The target is the endoribonuclease YbeY from Bacillota.

Target sequence: MMVSLEWNNEQEQMQIGDSLIAKLEQLLALAAAAENVEAGEVSLTFVDDASIHELNKQYRGIDKPTDVLSFAMSEMGDDEIDINYDDLEEVELEQDDAEDEAGDDRSDGGEPLGDIIISVERAVQQSEEYGHSVEREIGFLFVHGFLHLIGYDHGSEAEEKEMFAKQENILLKAGLTR

Starting binder: MKNKFVQLFILFRPIRLLIKSNDKGAYKKIKKAFKKFKKLLEENYDESSEKKYKRLKKLVKRYKKKKQR

Structure prediction before any mutation:
């Protein structure tokens, strides 16, 4: 069971505590087992509405915030690789980087599966609207993002129902009920 | 900075995609983007971004070793 969670916090609306992270790690293990994902690294970032809004516009062409975005490594398009770096750089880099001083003992994580971006601000609002815990709401969004990373799509009503049922079953196994 | 995370993400994702693709010229693009990532981090230091930088650095070093074999 080598599916691992790497997470970062880029918002200040809510403190991201150890109990939430432990629950998300449990959900990841349950989701990976249910879907026969044997190894990989999932990167999760907690953001605010402004950040996810900009990503949604940049990568999906939708000029409004959303609650979760998923960026699968399998979803590679040629246009993503050919991003023009000249606009982001003032000085051309040397071929060798003097930053190779650190020891060579990296052995963490499996191959990246992709990124899940969750707006904590919107998750809080949705948990209040739906009448359940923020922990449950973030868990739901996280599992949803994970299923997308591994290839699920909900372009049809039937696919939406299938994904929703999988998400609810995984949450139930983790003790996160409605 | 306005959307420091977004600026860093724009560099972070392509580096990992380039490593996966491993096409001709990928390594030059990876080095360029990684240097920009480091520069942006130095201009706007943040512990969460430092964690992401360290992870990315490990991936790039592993790729460099594979390329040189």
């Amino acid at each position: 069971m080598m599916v691992s969670l790497e997470w970062n916090n880029e918002q200040e609306q809510m403190q991201i505590g150890d109990s939430l992270i432990a629950k998300l790690e449990q959900l990841l293990a349950l989701a990976a087992a249910a879907e026969n994902v044997e190894a990989g690294e999932v990167s999760l970032t907690f953001v605010d509405d402004a950040s996810i809004h900009e990503l949604n516009k940049q990568y999906r062409g939708i000029d409004k915030p959303t609650d979760v975005l998923s960026f699968a490594m399998s979803e590679m398009g040629d246009d993503e690789i050919d991003i023009n770096y000249d606009d982001l750089e003032e000085v051309e880099l040397e071929q060798d980087d003097a930053e190779d001083e650190a020891g060579d003992d990296r052995s963490d994580g499996g191959e990246p599966l992709g990124d899940i971006i969750i707006s904590v601000e919107r998750a809080v609002q949705q948990s209040e609207e739906y009448g359940h815990s923020v922990e449950r709401e973030i868990g739901f969004l996280f599992v949803h993002g994970f299923l997308h990373l591994i290839g699920y799509d909900h372009g049809s009503e039937a696919e939406e129902k299938e994904m929703f049922a999988k998400q609810e079953n995984i949450l139930l196994k983790a003790g996160l009920t409605r | 900075m306005k959307n420091k995370f977004v600026q860093l993400f724009i560099l972070f994702r392509p580096i990992r995609l380039l490593i996966k693709s491993n096409d001709k010229g990928a390594y030059k693009k990876i080095k360029k983007a990684f240097k920009k990532f480091k520069k942006l981090l130095e201009e706007n230091y943040d512990e969460s971004s430092e964690k992401k930088y360290k992870r990315l650095k490990k991936l790039v070093k592993r790729y460099k070793k594979k390329k040189q074999r």

Every structure and every effect on binding described here comes from computation, not from experiment.

The first step makes V6F/K20E in the binder's first helix, where V6 rests against the target's S51, E54 and L55, and K20 hydrogen-bonds to the backbone of target M73. Does the variant gain or lose affinity?

It is predicted to lose affinity, and its position on the target is uncertain. Phenylalanine may be too bulky for the valine's site, and glutamate cannot donate the lysine's hydrogen bond. The starting binder remains the parent sequence, the best so far and the basis for the next step.

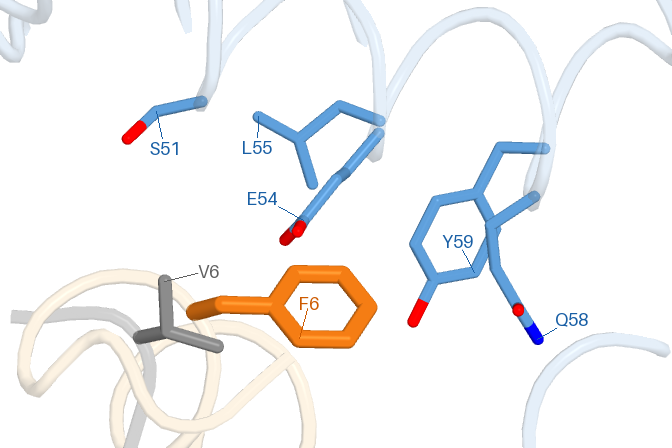
V6F beside target S51, E54 and L55, with the old side chain gray, the new one orange and the target's residues blue. Only one of the repeated predictions is pictured each time, with dashes for its possible hydrogen bonds; a bond that most other predictions lack is treated as absent in the text.

N3, in the binder's opening loop, hydrogen-bonds to target S51. Is N3S affinity-enhancing, affinity-reducing or affinity-neutral?

Affinity-enhancing, by prediction. Serine keeps the bond to S51 and adds a backbone hydrogen bond with target E54, perhaps because a shorter side chain lets the loop settle closer to the target helix. Although binder R16 and K58 lose their respective contacts with target P112 and D108, N3S enters the parent sequence.

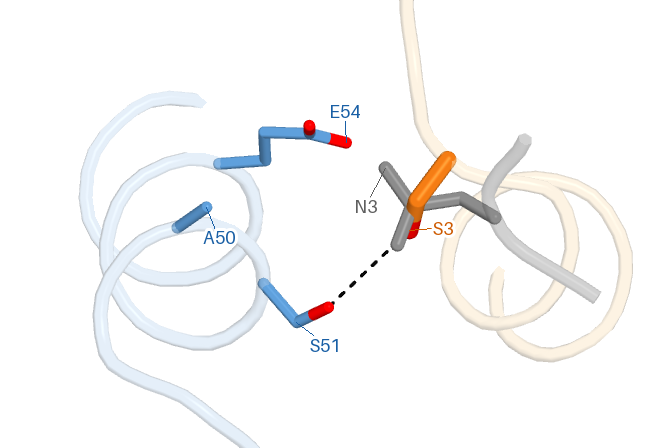
N3S with target A50, S51 and E54.

Binder F9, in the first helix, lies among the target's L55, Y59, F71 and D115. In the second helix, A33 grazes target I83 and Y85, and K36 leans on target L88. Would F9S/A33I/K36M give a stronger or weaker binder?

Much weaker in the model, with no reliable placement on the target, so the parent sequence stands. Trading a well-surrounded aromatic ring for a small polar serine is the likeliest cause, though the other replacements may contribute.

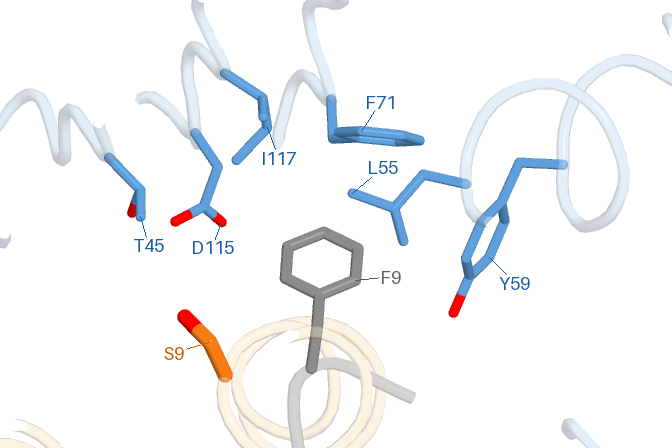
F9S laid onto the earlier design's pose, with target L55, Y59, F71 and D115.

A33L/R55K alters the same alanine, at the edge of target I83 and Y85, and a third-helix arginine that lies against target E6 and forms a salt bridge with it. Might this variant bind more poorly?

No; it is expected to bind far better, and both replacements are carried forward. Binder L33 nestles against target I83, Y85 and L88, while K55 pairs with both E6 and E41 of the target. Leucine plausibly covers a hydrophobic patch that alanine could hardly reach, but its share of the gain cannot be separated from the lysine's.

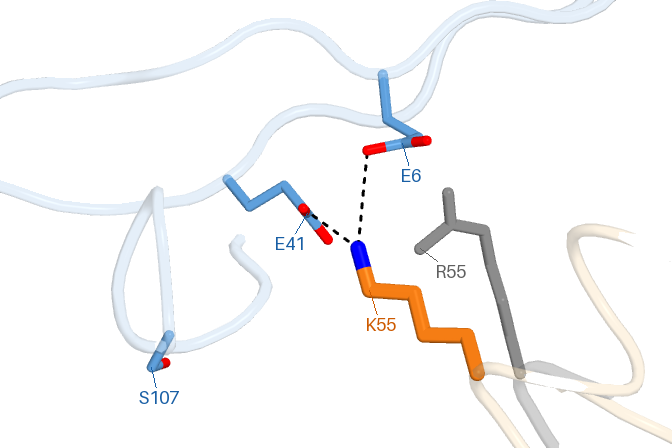
R55K with target E6, E41 and S107.

Binder R13, in the first helix, hydrogen-bonds to the backbone of target F71 and A72, lies along F71 and E80, and forms a salt bridge with E80. Binder K31 only brushes target V91 and L93, as K52 does target N8. Does the binder bind better with R13S/K31R/K52R?

No, predicted binding is far worse, and the parent sequence stays. S13 scarcely reaches target Y59, and binder L17 loses target M73 and E80. R31 gains a salt bridge to target E92, while R52 makes only glancing contacts. These probably cannot make up for the network around R13.

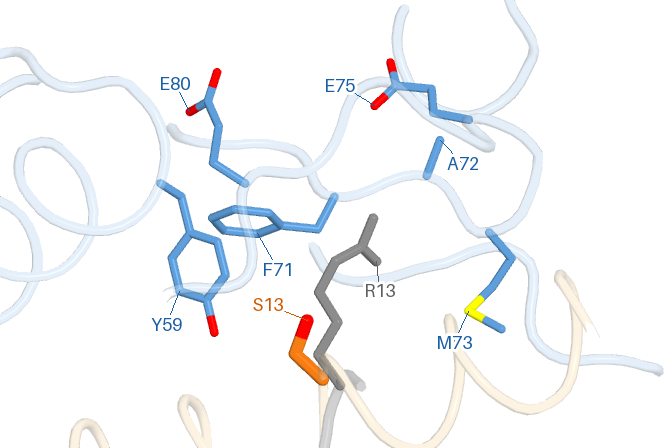
R13S with target Y59, F71, A72 and E80.

In the first helix, binder R16 touches target M73 and P112 and pairs with D115. In the second, K29 rests on target Y85, and L33 on target I83, Y85 and L88. Should R16W/K29W/L33P be avoided?

Yes, computed binding drops sharply, and no dependable bound structure emerges. Proline probably disrupts the second helix, and tryptophan at 16 cannot form a salt bridge, but no single cause is isolated. None of the three is kept.

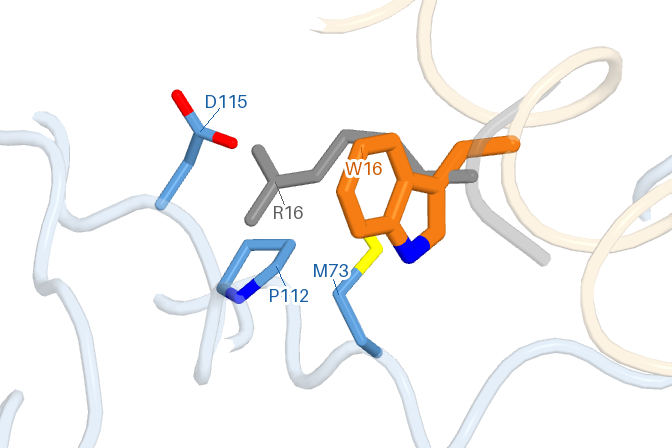
R16W with target M73, P112 and D115.

K58, in the binder's third helix, sits against target A102. Does K58R gain or lose affinity relative to the parent sequence?

Neither; predicted affinity is about the same, and the lysine stays. The arginine finds no lasting partner, while elsewhere binder K32 settles against target E90. The contact with A102 therefore seems to matter little.

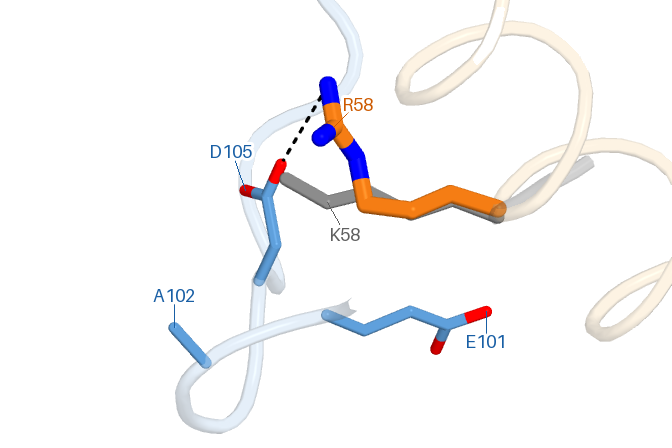
K58R with target E101, A102 and D105.

K2, in the binder's opening loop, lies against target E54. Would you class K2L as enhancing, reducing or neutral for affinity?

Neutral in the model, so the parent sequence is unchanged. Leucine also lies against E54, and binder S3 gains a hydrogen bond to that residue. The contact at position 2 appears to depend more on the side chain's carbon atoms than on its charge.

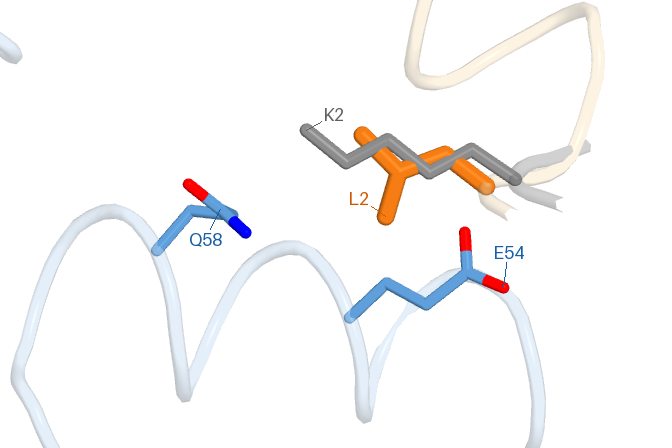
K2L with target E54 and Q58.

R16V/K51S/K52T removes three positive charges from the binder. R16 contacts target M73 and P112 and forms a salt bridge with D115; in the third helix, K51 pairs with target E6 and K52 grazes target N8. Would you call the result stronger or weaker?

Much weaker, by prediction, and it is set aside. V16 touches target M73 and M76, S51 hydrogen-bonds to target N8, and T52 just reaches N8. Both salt bridges are gone, and binder R13 loses its bond to the backbone of target A72. Poorer charge pairing with this acidic target is a likely reason.

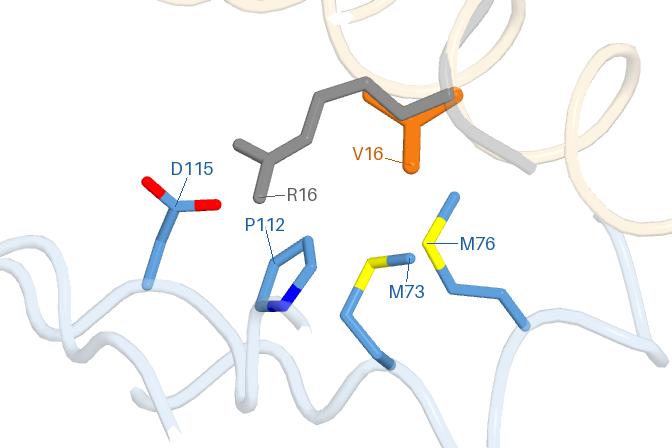
R16V with target M73, M76, P112 and D115.

Binder K36, within the second helix, now makes only light contact with target L88. Might K36P be expected to bind more poorly?

Yes, poorer binding is expected, so K36 stays. Proline has no stable contact with the target, although binder K28 and K31 pick up interactions around target E90 and V91. Since the lysine touched so little, the cost more likely comes from proline distorting the helix that carries L33.

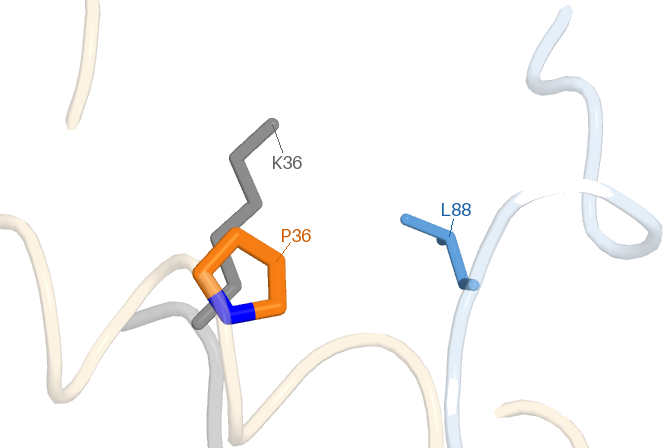
K36P with target L88.

Binder K32 hydrogen-bonds to the backbone of target Y85, touches L88 and E89, and pairs with E90. A turn along the second helix, K35 pairs with target E89 and touches V91, while K61 in the third helix meets target D97. Does K32E/K35Q/K61Y improve binding?

No, modelled binding is worse, and the parent sequence holds. E32 retains only target L88, and Q35 only target V91. Y61 gains contacts with target L93, E94 and A98, including a hydrogen bond to the E94 backbone. That apparently fails to offset losing the salt bridges and placing a negative charge beside an acidic loop.

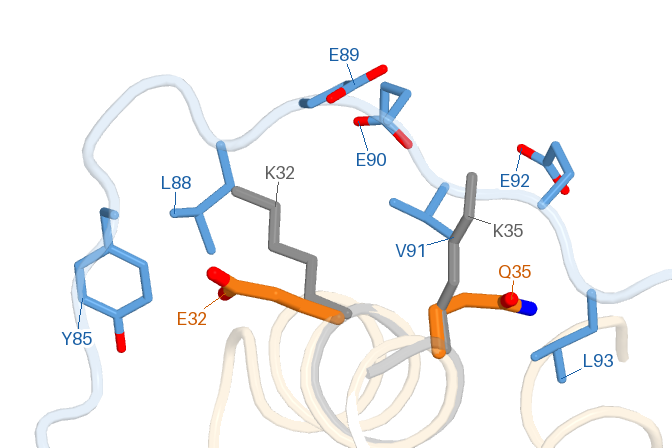
K32E/K35Q with target Y85, L88, E89, E90 and V91.

Binder K31, in the second helix, skims target V91 and L93, while S49 and V60 in the third have no consistent target contact. Should K31L/S49L/V60I be avoided?

No, it boosts predicted binding, and all three replacements join the parent sequence. L31 fits against target V91 and L49 against target E10, while I60 still has no regular partner. The leucines may help by burying more surface, though neither is tested alone.

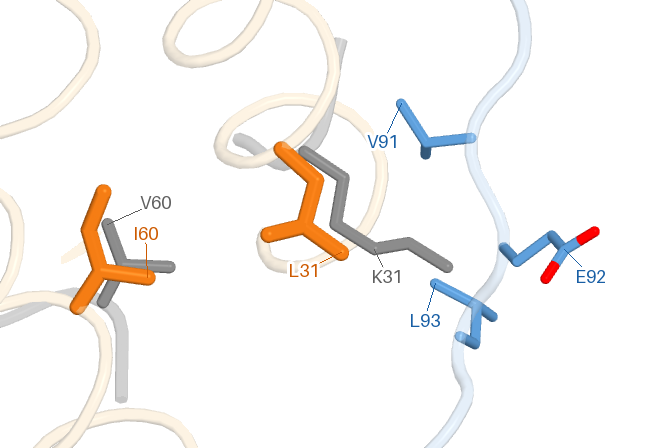
K31L/V60I with target V91, E92 and L93.

Binder K2 touches target E54, K29 touches target Y85, and R13 holds the backbone of target F71 and A72 while pairing with E80. Does K2N/R13N/K29L gain or lose affinity?

It loses a great deal of predicted affinity and is dropped. The binder shifts on the target: L29 still meets Y85, but N2 has no firm contact and N13 only brushes target Y59 and F71. Binder S3 also loses its bonds to target S51 and E54. Asparagine, like serine, probably lacks the reach and charge needed at 13, though the loop replacement may add to the loss.

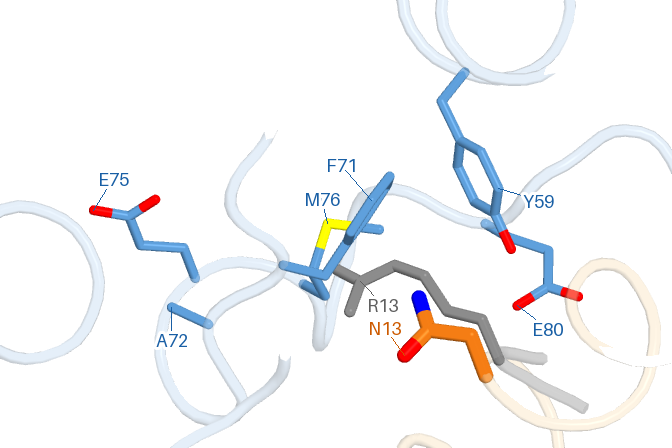
R13N with target Y59, F71, A72 and E80.

R13I/K32R/L49P again replaces the arginine that engages target F71, A72 and E80. It also changes binder K32, which contacts target Y85, L88, E90 and V91, and L49, which rests on target E10. Is this step enhancing, reducing or neutral for affinity?

Strongly reducing, in the computation, so the parent sequence is retained. The variant cannot be placed with confidence, leaving its contacts unknown. Isoleucine can form none of the arginine's side-chain polar bonds, which fits the other losses at 13, and proline may also disturb the third helix.

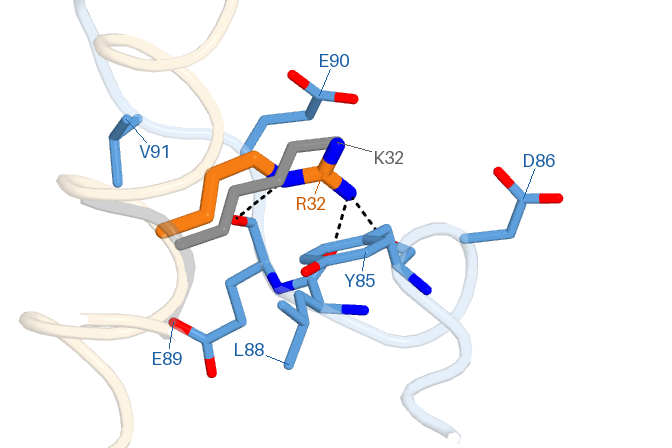
K32R with target Y85, L88, E90 and V91.

Binder K2 lies against target E54; in the third helix, K52 lies against target N8 and K57 has no settled partner. If K2L/K52M/K57R were made, would the binder be stronger or weaker?

Stronger, by prediction, and all three replacements are kept. L2 maintains the E54 contact, M52 grazes N8, and R57 just reaches target D97. Binder L17 loses target E80, and K55 its salt bridge to target E6. These contacts do not explain the gain. K2L alone was neutral earlier, which suggests a role for the other replacements or for the combination.

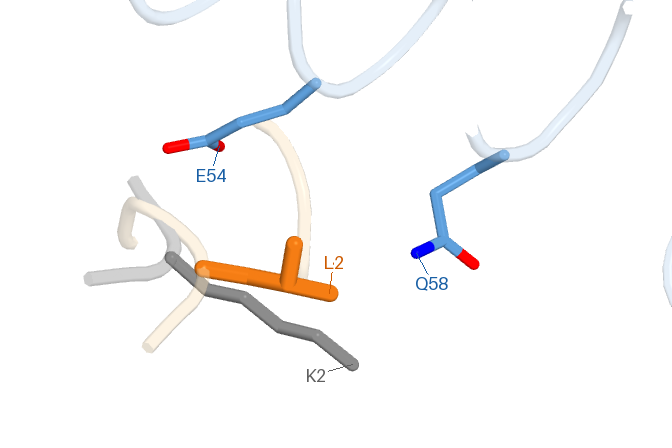
K2L beside target E54 and Q58.

The best design overall carries K2L/N3S/K31L/A33L/S49L/K52M/R55K/K57R/V60I. It is predicted to bind far better than the starting binder, and its interface is modelled with confidence.

Final binder: MLSKFVQLFILFRPIRLLIKSNDKGAYKKILKLFKKFKKLLEENYDESLEKMYKKLRKLIKRYKKKKQR

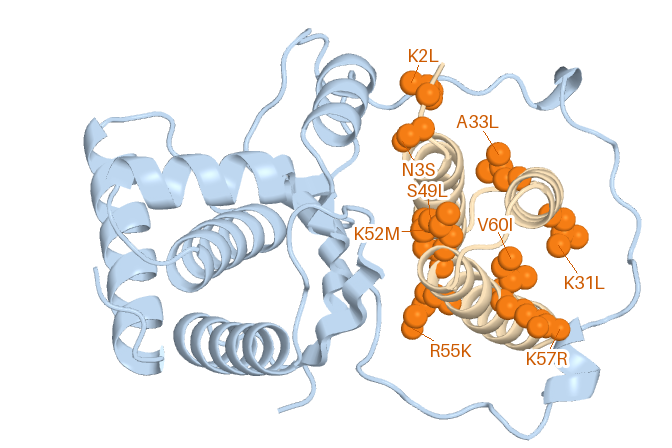
The whole final complex, with the target pale blue, the binder pale orange and side chains that differ from the start as orange spheres.

The predictions favor a first helix that keeps aromatic F5 against target T45, V47 and I117, aromatic F9 against target L55, Y59 and F71, and a compact valine at 6. They favor arginine at 13, to reach the target's F71 and A72 backbone and E80, and at 16, to pair with target D115. Every variant that replaces binder F9, R13 or R16 fares far worse, though each carries other replacements too.

In the second helix, the favored pattern is leucine at 33 for the target's I83, Y85 and L88, leucine at 31 for its V91, and lysines at 32 and 35 for its E90 and E89. Serine at binder position 3 helps on its own, while positions 2 and 58 tolerate some change. In the third helix, the best design places leucine at 49 against target E10 and lysine at 55 by target E41. The predictions argue against prolines in the helices, against shrinking the first helix's anchoring side chains, and against removing or reversing the positive charges that pair with the target's E80, E89, E90 and D115.